The target is the C-terminal domain of a Campylobacter protein of the EcoRII type II restriction endonuclease family: MGLGKIVDSILPSADAFSEFRNQCIIGSMKTTLRERWQEVVEEINRSNLPNIYLLTTDNNISENQIKQMREHNIILVVNKEVKDTFLNYRNVISFETYLTTNIPQVLKYWEDQNEH

The starting binder is an antibody Fv: VH: EVQLVESGPALVKPTQTLTLTCSFSGFSLSTSDFIASWIRQPPGKALEWLALIMEMMGYRYITYSSSLKTRLTISKDTSKSQVVLTMTNMDPVDTATYYCARLIMDLAYAEFTIDLWGRGTLVTVSS VL: QPVLTQPPSASGTPGQRVTISCSGSSSIMRFYSISWYQQVPGTAPKLLIYGNSNRPSGVPDRFSGSKSATSASLAISGLQSEDEADYYCAAGGILLENAVVFGGGTKLTVL

The two are predicted to dock like this:
């Protein structure tokens, strides 16, 4: 499928991505963030992706990092405490939102297609 | 080493409420993300999932078997490192070995896997 | 009808390779990974395979798993008498109606 090693997940599947990549969630997981979000930017550009979801358990995230990630189409998935610190940033979502909104919307699209 | 120990009555009368406790040792429910579940197995029959409680990244999620959800309650006592299952209106068909389980989640796929099972406790429902 | 379907039994002789199948709906088989659990009679189940094909530490490499768009398979090579057990496939996910779904189980007899 051509995605690099920094991609940890393709929801709902690699087959779905080959069929219609814009209806998939492409995820990367990084326990400690620091500057490693830059690898994700390189993948978005190389593979012409609309975005990548970057999942992290890191509690030490700066506002400047969030602004930079937003400019590069990274959706950052964080714990509730970090989300509550950065409520005004549309590219920062909680783990709850990821599980209860983003993932269900993607799976509903594919279930409605009933092509399999 | 993490261990799960189920406790509760071996015998319950029809219509009574069953309360089962799962004690976690070697693992703190107050300081760690966790996923726990209850599964039962009637004698000679297949495994049946009952309930799940998850606390992950500040999100608490509880879900139940669709066929039994009106009878089930799962809860956590973080200070005692225990997970509790309550099942109402017991019937002889509910006779089974009840297992506590720890699960892990692949965060990127939101998928559950049971990585540790308790030894199970047999609950007989009879008058 | 169980959401995941397994043959009720399987058998083999020591040294043989045996496979146990697990089938389910297209939505489960396309979008969810399959795990396998071994249950020796009188004991609790234990995790044998997760993520379709991964073995946890301590599981012999003669156990292997695979999955296609329509089914999953557990293979046991070099069959041994202690492999006599019940084997369950399962899928688990937050979006499933039941968060963990087990197959009906396969009783493996070693002749």
């Amino acid at each position: 499928m051509g995605l690099g090693k920094i991609v940890d997940s393709i929801l709902p599947s690699a087959d779905a991505f080959s069929e219609f990549r814009n209806q998939c969630i492409i995820g990367s997981m990084k326990t400690t963030l620091r500057e490693r979000w830059q690898e994700v930017v390189e993948e978005i550009n190389r593979s012409n992706l609309p975005n990548i979801y970057l999942l992290t358990t890191d509690n030490n995230i700066s506002e400047n990092q969030i602004k930079q990630m937003r400019e590069h189409n990274i959706i950052l998935v964080v714990n509730k405490e970090v989300k509550d610190t950065f409520l005004n940033y549309r590219n920062v979502i909680s783990f709850e939102t990821y599980l209860t909104t983003n993932i269900p919307q993607v799976l509903k699209y594919w279930e409605d297609q009933n092509e399999h | 080493e993490v261990q799960l120990v189920e406790s509760g009555p071996a015998l319950v009368k029809p219509t009574q409420t069953l309360t089962l406790t799962c004690s976690f040792s070697g693992f703190s429910l107050s300081t760690s993300d966790f996923i726990a579940s209850w599964i039962r197995q009637p004698p000679g029959k297949a495994l049946e999932w009952l309930a799940l409680i998850m606390e992950m990244m500040g999100y608490r999620y509880i879900t139940y078997s669709s066929s039994l959800k009106t009878r089930l309650t799962i809860s956590k006592d973080t200070s005692k490192s225990q997970v509790v299952l309550t099942m109402t209106n017991m019937d002889p068909v509910d006779t089974a070995t009840y297992y506590c389980a720890r699960l892990i989640m692949d965060l990127a796929y939101a998928e559950f896997t049971i990585d540790l099972w308790g030894r199970g406790t047999l609950v007989t429902v009879s008058s | 009808q169980p959401v995941l379907t397994q043959p009720p039994s399987a058998s083999g002789t020591p040294g043989q390779r045996v496979t146990i199948s697990c089938s389910g709906s297209s939505s489960i088989m396309r979008f969810y990974s399959i795990s396998w659990y071994q249950q020796v009679p009188g004991t609790a189940p234990k995790l044998l395979i997760y993520g379709n094909s991964n073995r946890p530490s301590g599981v012999p490499d003669r156990f292997s798993g695979s999955k296609s768009a329509t089914s999953a398979s557990l293979a046991i090579s070099g069959l041994q008498s202690e492999d006599e057990a019940d084997y369950y496939c399962a899928a688990g996910g937050i979006l499933l109606e039941n968060a963990v779904v087990f197959g009906g189980g396969t009783k493996l007899t070693v002749l």

The site spans helices, strands and loops. The heavy chain (HC) meets target Phe95 and Leu99, the stretch from Val78 to Lys80, and a strand running from Ser9 to Leu11. The light chain (LC) reaches target Pro12 and the helical surface from Leu99 to Trp110. Binder residues are marked HC or LC and numbered sequentially along each chain; unmarked residues belong to the target. Every structure and outcome here is a prediction, with no affinity measurement behind it.

Problem: What happens on changing HC serine 32 to asparagine and HC tyrosine 109 to leucine?

Solution: The pair is predicted to strengthen binding, and this variant becomes the current lead. In CDR-H3, HC Leu109 keeps the tyrosine's contacts with Ser9 and Leu11 but gives up its hydrogen bond to the Ile10 backbone, so that bond seems dispensable. HC Met105 also gains contact with Phe95. HC position 32, in CDR-H1, has no steady contact before or after, though an indirect contribution remains possible.

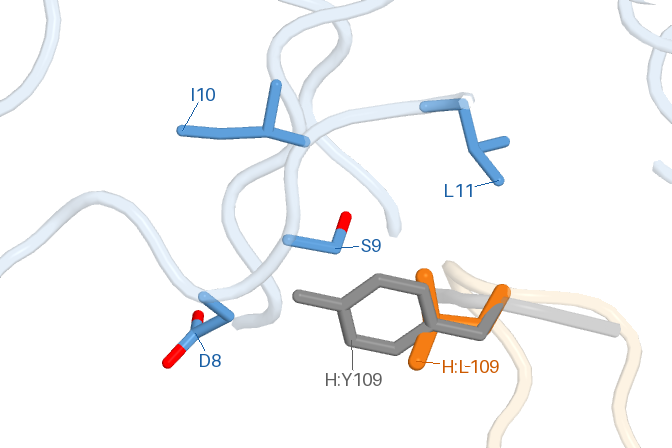
HC tyrosine 109 to leucine beside target Ser9, Ile10 and Leu11, with the old side chain gray, the new one orange and the target blue. Each close-up shows one of several predicted models, with close polar atoms joined by dashes; a bond that most other predictions lack is treated as absent in the text.

Problem: How does the design respond to HC leucine 107 to glycine, LC arginine 30 to leucine and LC isoleucine 94 to threonine?

Solution: Together they are predicted to destabilize the complex severely, and none is kept. No reliable binding arrangement emerges. In the current lead, HC Leu107 rests against Met29 and Phe95, LC Arg30 hydrogen-bonds to Asn114, and LC Ile94 touches Leu99. Stripping nonpolar surface or removing the hydrogen bond could each be costly.

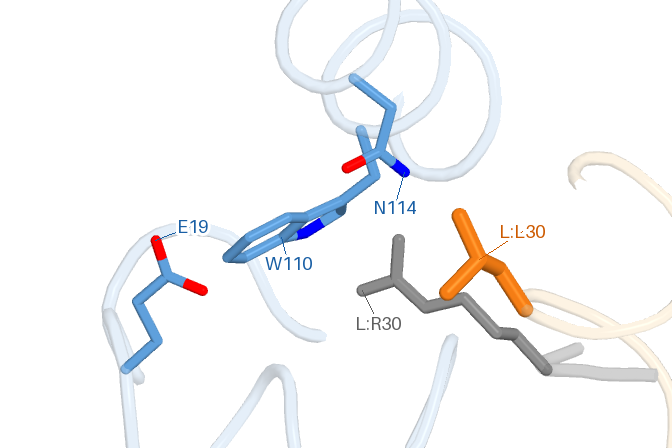
LC arginine 30 to leucine, with target Glu19, Trp110 and Asn114.

Problem: What comes of HC tyrosine 59 to asparagine with HC leucine 109 to threonine?

Solution: This step is predicted to diminish binding sharply, so the current lead stands. The variant cannot be placed on the target with confidence. HC Tyr59, in CDR-H2, had lain against Glu96 and Leu99, and HC Leu109 against Ser9 and Leu11. Both replacements are smaller and polar, probably poor partners for the target's leucines.

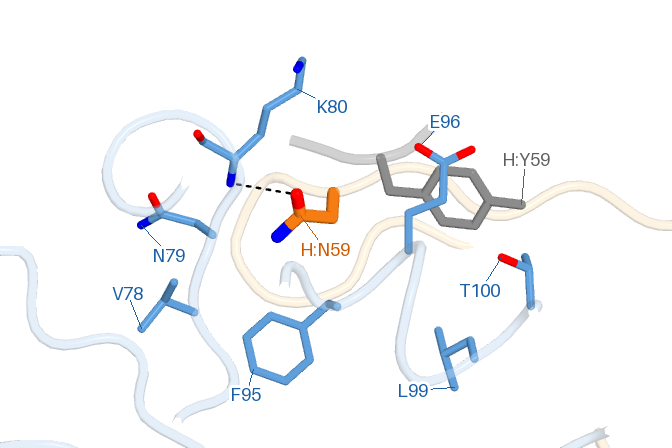
HC tyrosine 59 to asparagine, with target Phe95, Glu96, Leu99 and Thr100.

Problem: What is the effect of HC glycine 58 to arginine plus HC alanine 108 to tyrosine?

Solution: The combination is predicted to be highly damaging and is dropped. Its position on the target is uncertain. HC Gly58 had only grazed Lys80, while HC Ala108 made a backbone hydrogen bond with Tyr98. Arginine could bring unwelcome positive charge near the lysine, or tyrosine could crowd its surroundings; this step cannot separate the two.

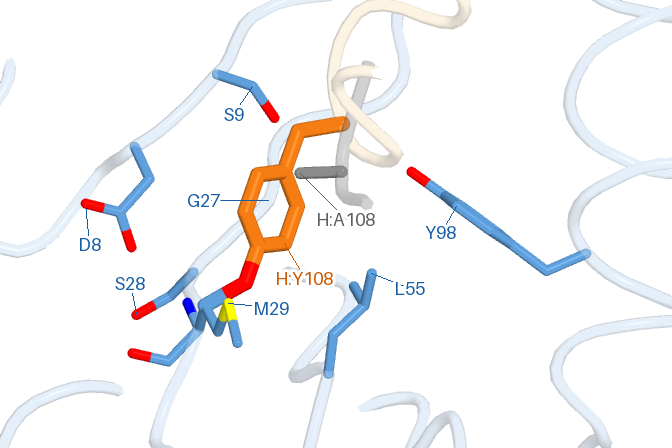
HC alanine 108 to tyrosine, with target Ser9, Gly27, Leu55 and Tyr98.

Problem: How does HC leucine 107 to proline fare?

Solution: It is predicted to weaken binding greatly, and the leucine stays. This edit alone leaves no dependable model of the complex. Proline is shorter and constrains the backbone, so it may both lose the hydrophobic contact with Met29 and Phe95 and distort CDR-H3.

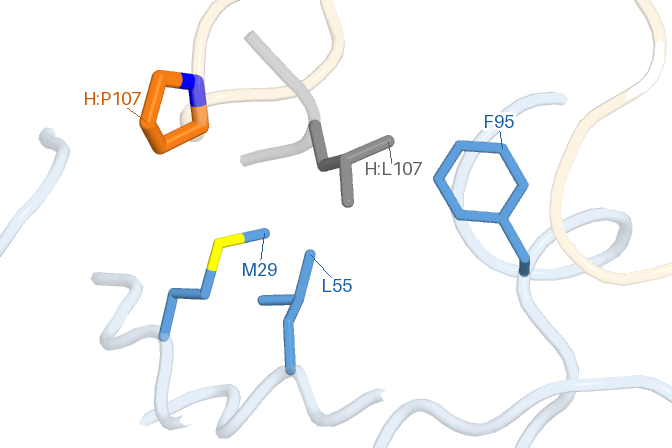
HC leucine 107 to proline, with target Met29, Leu55 and Phe95.

Problem: What does HC alanine 108 to tryptophan do?

Solution: The edit is predicted to diminish binding and is not retained. Tryptophan keeps the backbone bond with Tyr98 and reaches Asp8, Ser9, Gly27, Ser28, Met29 and Leu55. Yet although a few contacts form elsewhere, HC Met57 loses Thr57, HC Met105 loses Phe95 and HC Leu109 loses Ser9. The bulky ring appears to fit at its neighbors' expense.

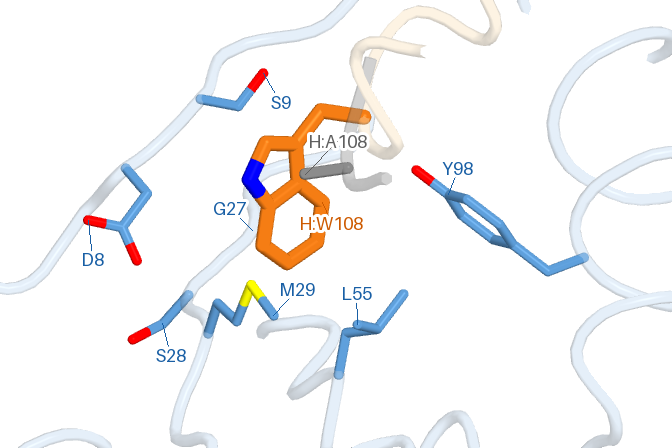
HC alanine 108 to tryptophan, with target Ser9, Gly27, Ser28, Met29 and Leu55.

Problem: What follows from HC tyrosine 59 to phenylalanine and HC alanine 108 to isoleucine?

Solution: These edits are predicted to boost binding, and both enter the current lead. HC Phe59 touches Glu96 and Leu99 just as tyrosine did. HC Ile108 holds the backbone bond with Tyr98 and adds Ser9, Gly27, Ser28 and Leu55, without the losses seen with tryptophan. A medium-sized hydrophobe plausibly suits this pocket, although the paired edits prevent assigning credit.

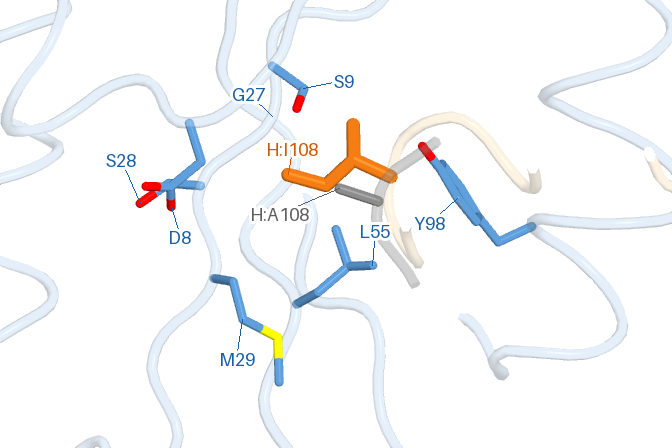
HC alanine 108 to isoleucine, with target Ser9, Gly27, Ser28, Leu55 and Tyr98.

Problem: How does HC isoleucine 108 to asparagine compare?

Solution: It is predicted to destabilize the complex substantially, so isoleucine remains. Asparagine retains the backbone bond and most pocket contacts but loses Ser28. HC Met56 also parts from Phe95, and LC Phe31 from Asn114. With size roughly unchanged, the likely cost is burying an amide beside Leu55 without a side-chain hydrogen bond to compensate.

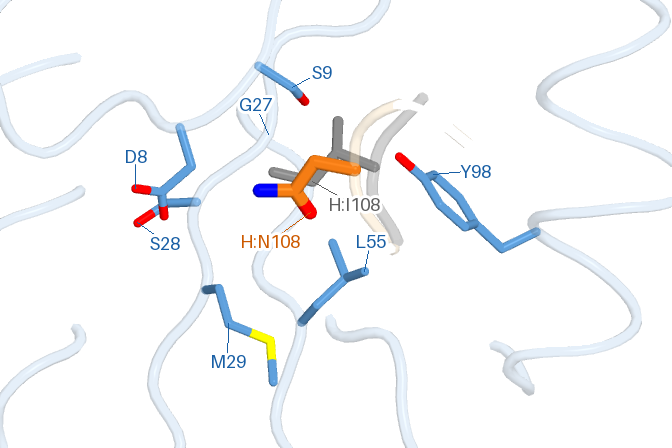
HC isoleucine 108 to asparagine, with target Gly27, Ser28, Leu55 and Tyr98.

Problem: What about HC alanine 110 to serine?

Solution: This edit is predicted to be very damaging and is discarded. The alanine, in CDR-H3, lightly brushes Leu99 and Ile103; serine does the same and skims Tyr98. Elsewhere, HC Phe59 gains Phe95 and HC Ile108 gains Asp8, while LC Phe31 loses Asn114. These shifts do not explain so large a drop, though a hydroxyl may sit badly among nonpolar neighbors.

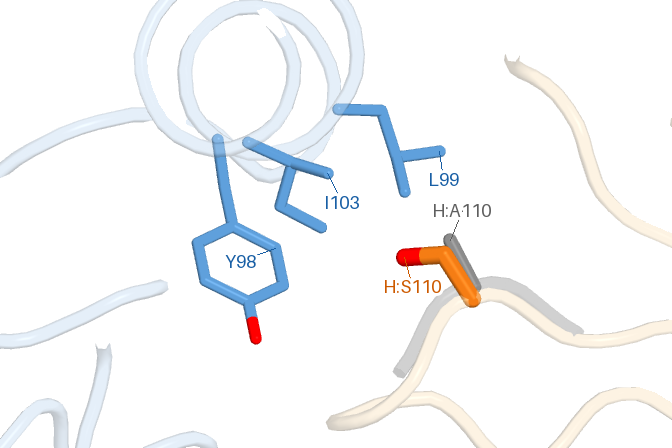
HC alanine 110 to serine, with target Tyr98, Leu99 and Ile103.

Problem: What results from HC leucine 109 to serine?

Solution: The change is predicted to weaken binding, leaving the current lead in place. Serine still reaches Leu11 but no longer Ser9, and HC Met105 loses Leu99, although HC Ile108 picks up Asp8. A short polar side chain probably covers too little of this strand.

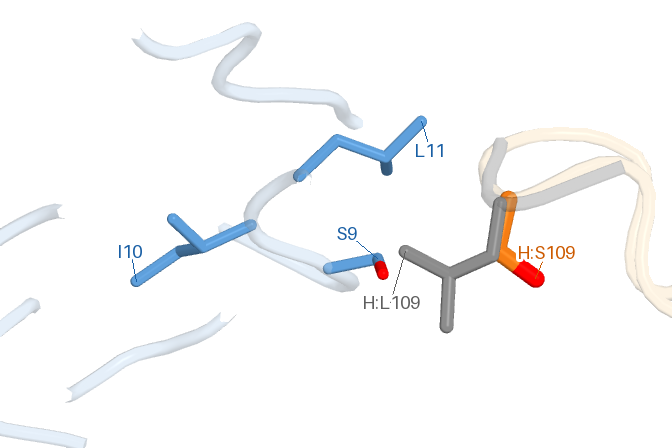
HC leucine 109 to serine, with target Ser9, Ile10 and Leu11.

Problem: What happens with LC isoleucine 94 to phenylalanine?

Solution: The edit is predicted to be advantageous and joins the current lead. This CDR-L3 residue keeps its contact with Leu99 and now extends to Thr100. Since nothing else is edited, the gain belongs to phenylalanine, whose broad ring presumably covers more of the helix.

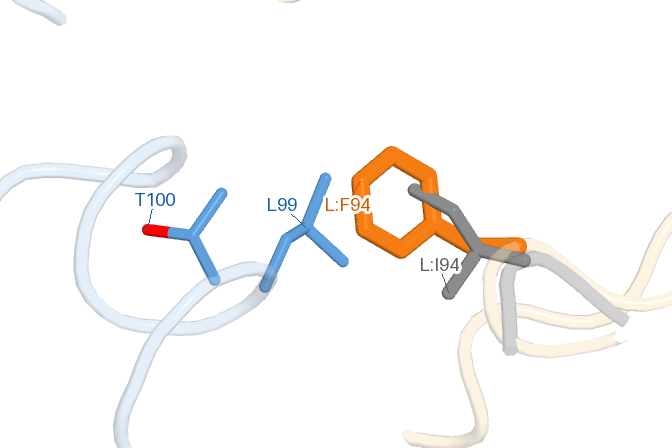
LC isoleucine 94 to phenylalanine, with target Leu99 and Thr100.

Problem: How do HC isoleucine 108 to histidine, LC serine 26 to tyrosine and LC leucine 95 to tyrosine work together?

Solution: They are predicted to diminish binding steeply, and all are set aside. HC His108 keeps the pocket contacts and hydrogen-bonds to Tyr98 and the Ser28 backbone. LC Tyr95 retains Ile103, Pro104 and Leu107 and adds a bond to the Leu99 backbone. However, LC Tyr26 trades serine's hydrogen bond with Asn114 for a glancing touch, and HC Met57 loses Thr57, LC Phe31 loses Trp110 and LC Phe94 loses Thr100. The new bonds may not repay the strain of accommodating these rings.

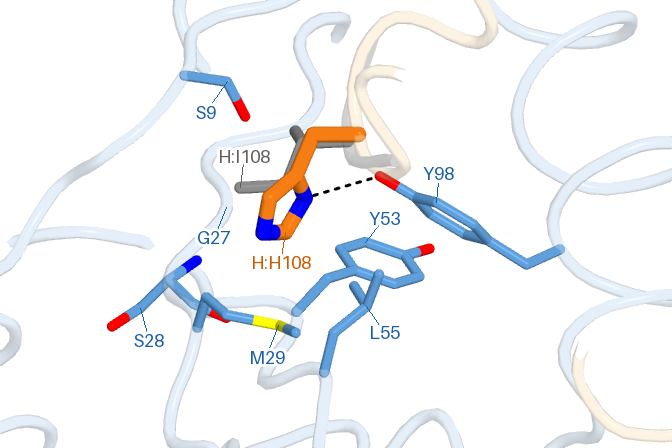
HC isoleucine 108 to histidine, with target Gly27, Ser28, Leu55 and Tyr98.

Problem: What is the outcome of HC phenylalanine 59 to tyrosine with HC isoleucine 108 to aspartate?

Solution: The pair is predicted to weaken binding drastically and is not adopted. No trustworthy bound structure results. Tyrosine at HC position 59 met Glu96 and Leu99 in earlier leads, so suspicion falls on aspartate, which would bury a charge where isoleucine lay against Leu55.

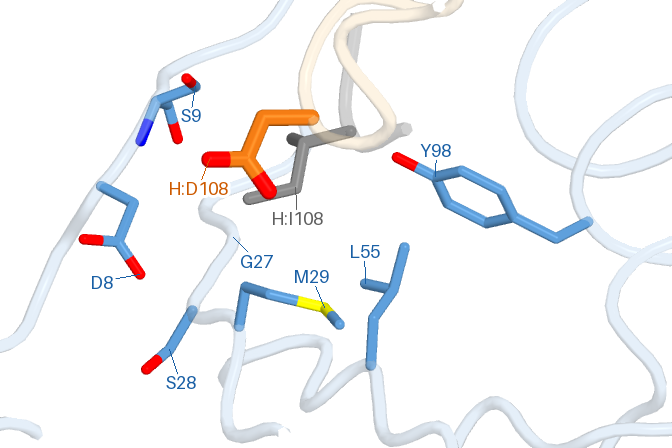
HC isoleucine 108 to aspartate, laid onto the earlier design's pose, with target Asp8, Ser9, Leu55 and Tyr98.

Problem: What comes of HC phenylalanine 59 to tyrosine, LC phenylalanine 31 to leucine and LC leucine 95 to threonine?

Solution: This step is predicted to stabilize the complex and yields a new current lead. HC Tyr59 preserves the contacts with Glu96 and Leu99. LC Leu31, in CDR-L1, keeps Pro12 and Glu111 but releases Trp110. LC Thr95 keeps Pro104 and Leu107 but releases Ile103, which HC Ala110 now contacts firmly. Smaller LC side chains may let CDR-H3 settle closer, but no single edit can be credited.

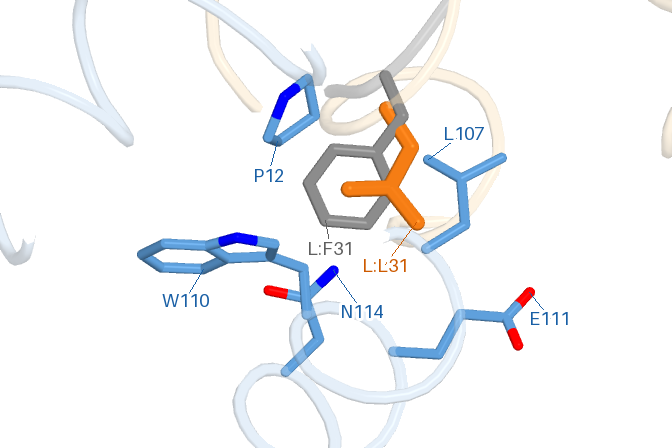
LC phenylalanine 31 to leucine, with target Pro12, Trp110 and Glu111.

That variant is the best overall, confidently modelled and predicted to bind far better than the start. It carries HC Asn32, Ile108 and Leu109 and LC Leu31, Phe94 and Thr95: VH: EVQLVESGPALVKPTQTLTLTCSFSGFSLSTNDFIASWIRQPPGKALEWLALIMEMMGYRYITYSSSLKTRLTISKDTSKSQVVLTMTNMDPVDTATYYCARLIMDLILAEFTIDLWGRGTLVTVSS VL: QPVLTQPPSASGTPGQRVTISCSGSSSIMRLYSISWYQQVPGTAPKLLIYGNSNRPSGVPDRFSGSKSATSASLAISGLQSEDEADYYCAAGGFTLENAVVFGGGTKLTVL

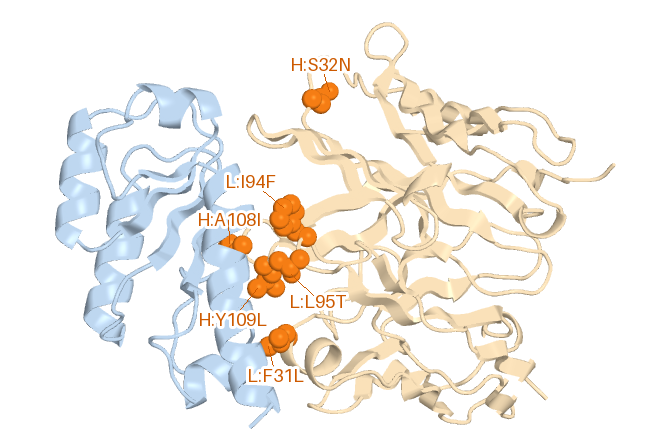
The final complex, with the target pale blue, the binder pale orange and side chains that differ from the start as orange spheres.

The predictions favor a mostly hydrophobic interface centered on CDR-H3: leucine at HC 107 against Met29 and Phe95, a medium aliphatic side chain at HC 108 beside Leu55, leucine at HC 109 over Ser9 and Leu11, and alanine at HC 110 by Ile103. Around this core, they favor aromatic rings at HC 59 and LC 94 against Leu99, and accept smaller residues at LC 31 and 95. HC Met56, Met57 and Met105, never edited, cover Phe95, while hydrogen bonds tie HC Met57 to Lys80, HC Asp106 to Ser9, HC Ile108 to Tyr98 and LC Arg30 to Asn114. The predictions argue against proline at HC 107, bulky rings at HC 108, and polar replacements for the aliphatic side chains at HC 108 to 110.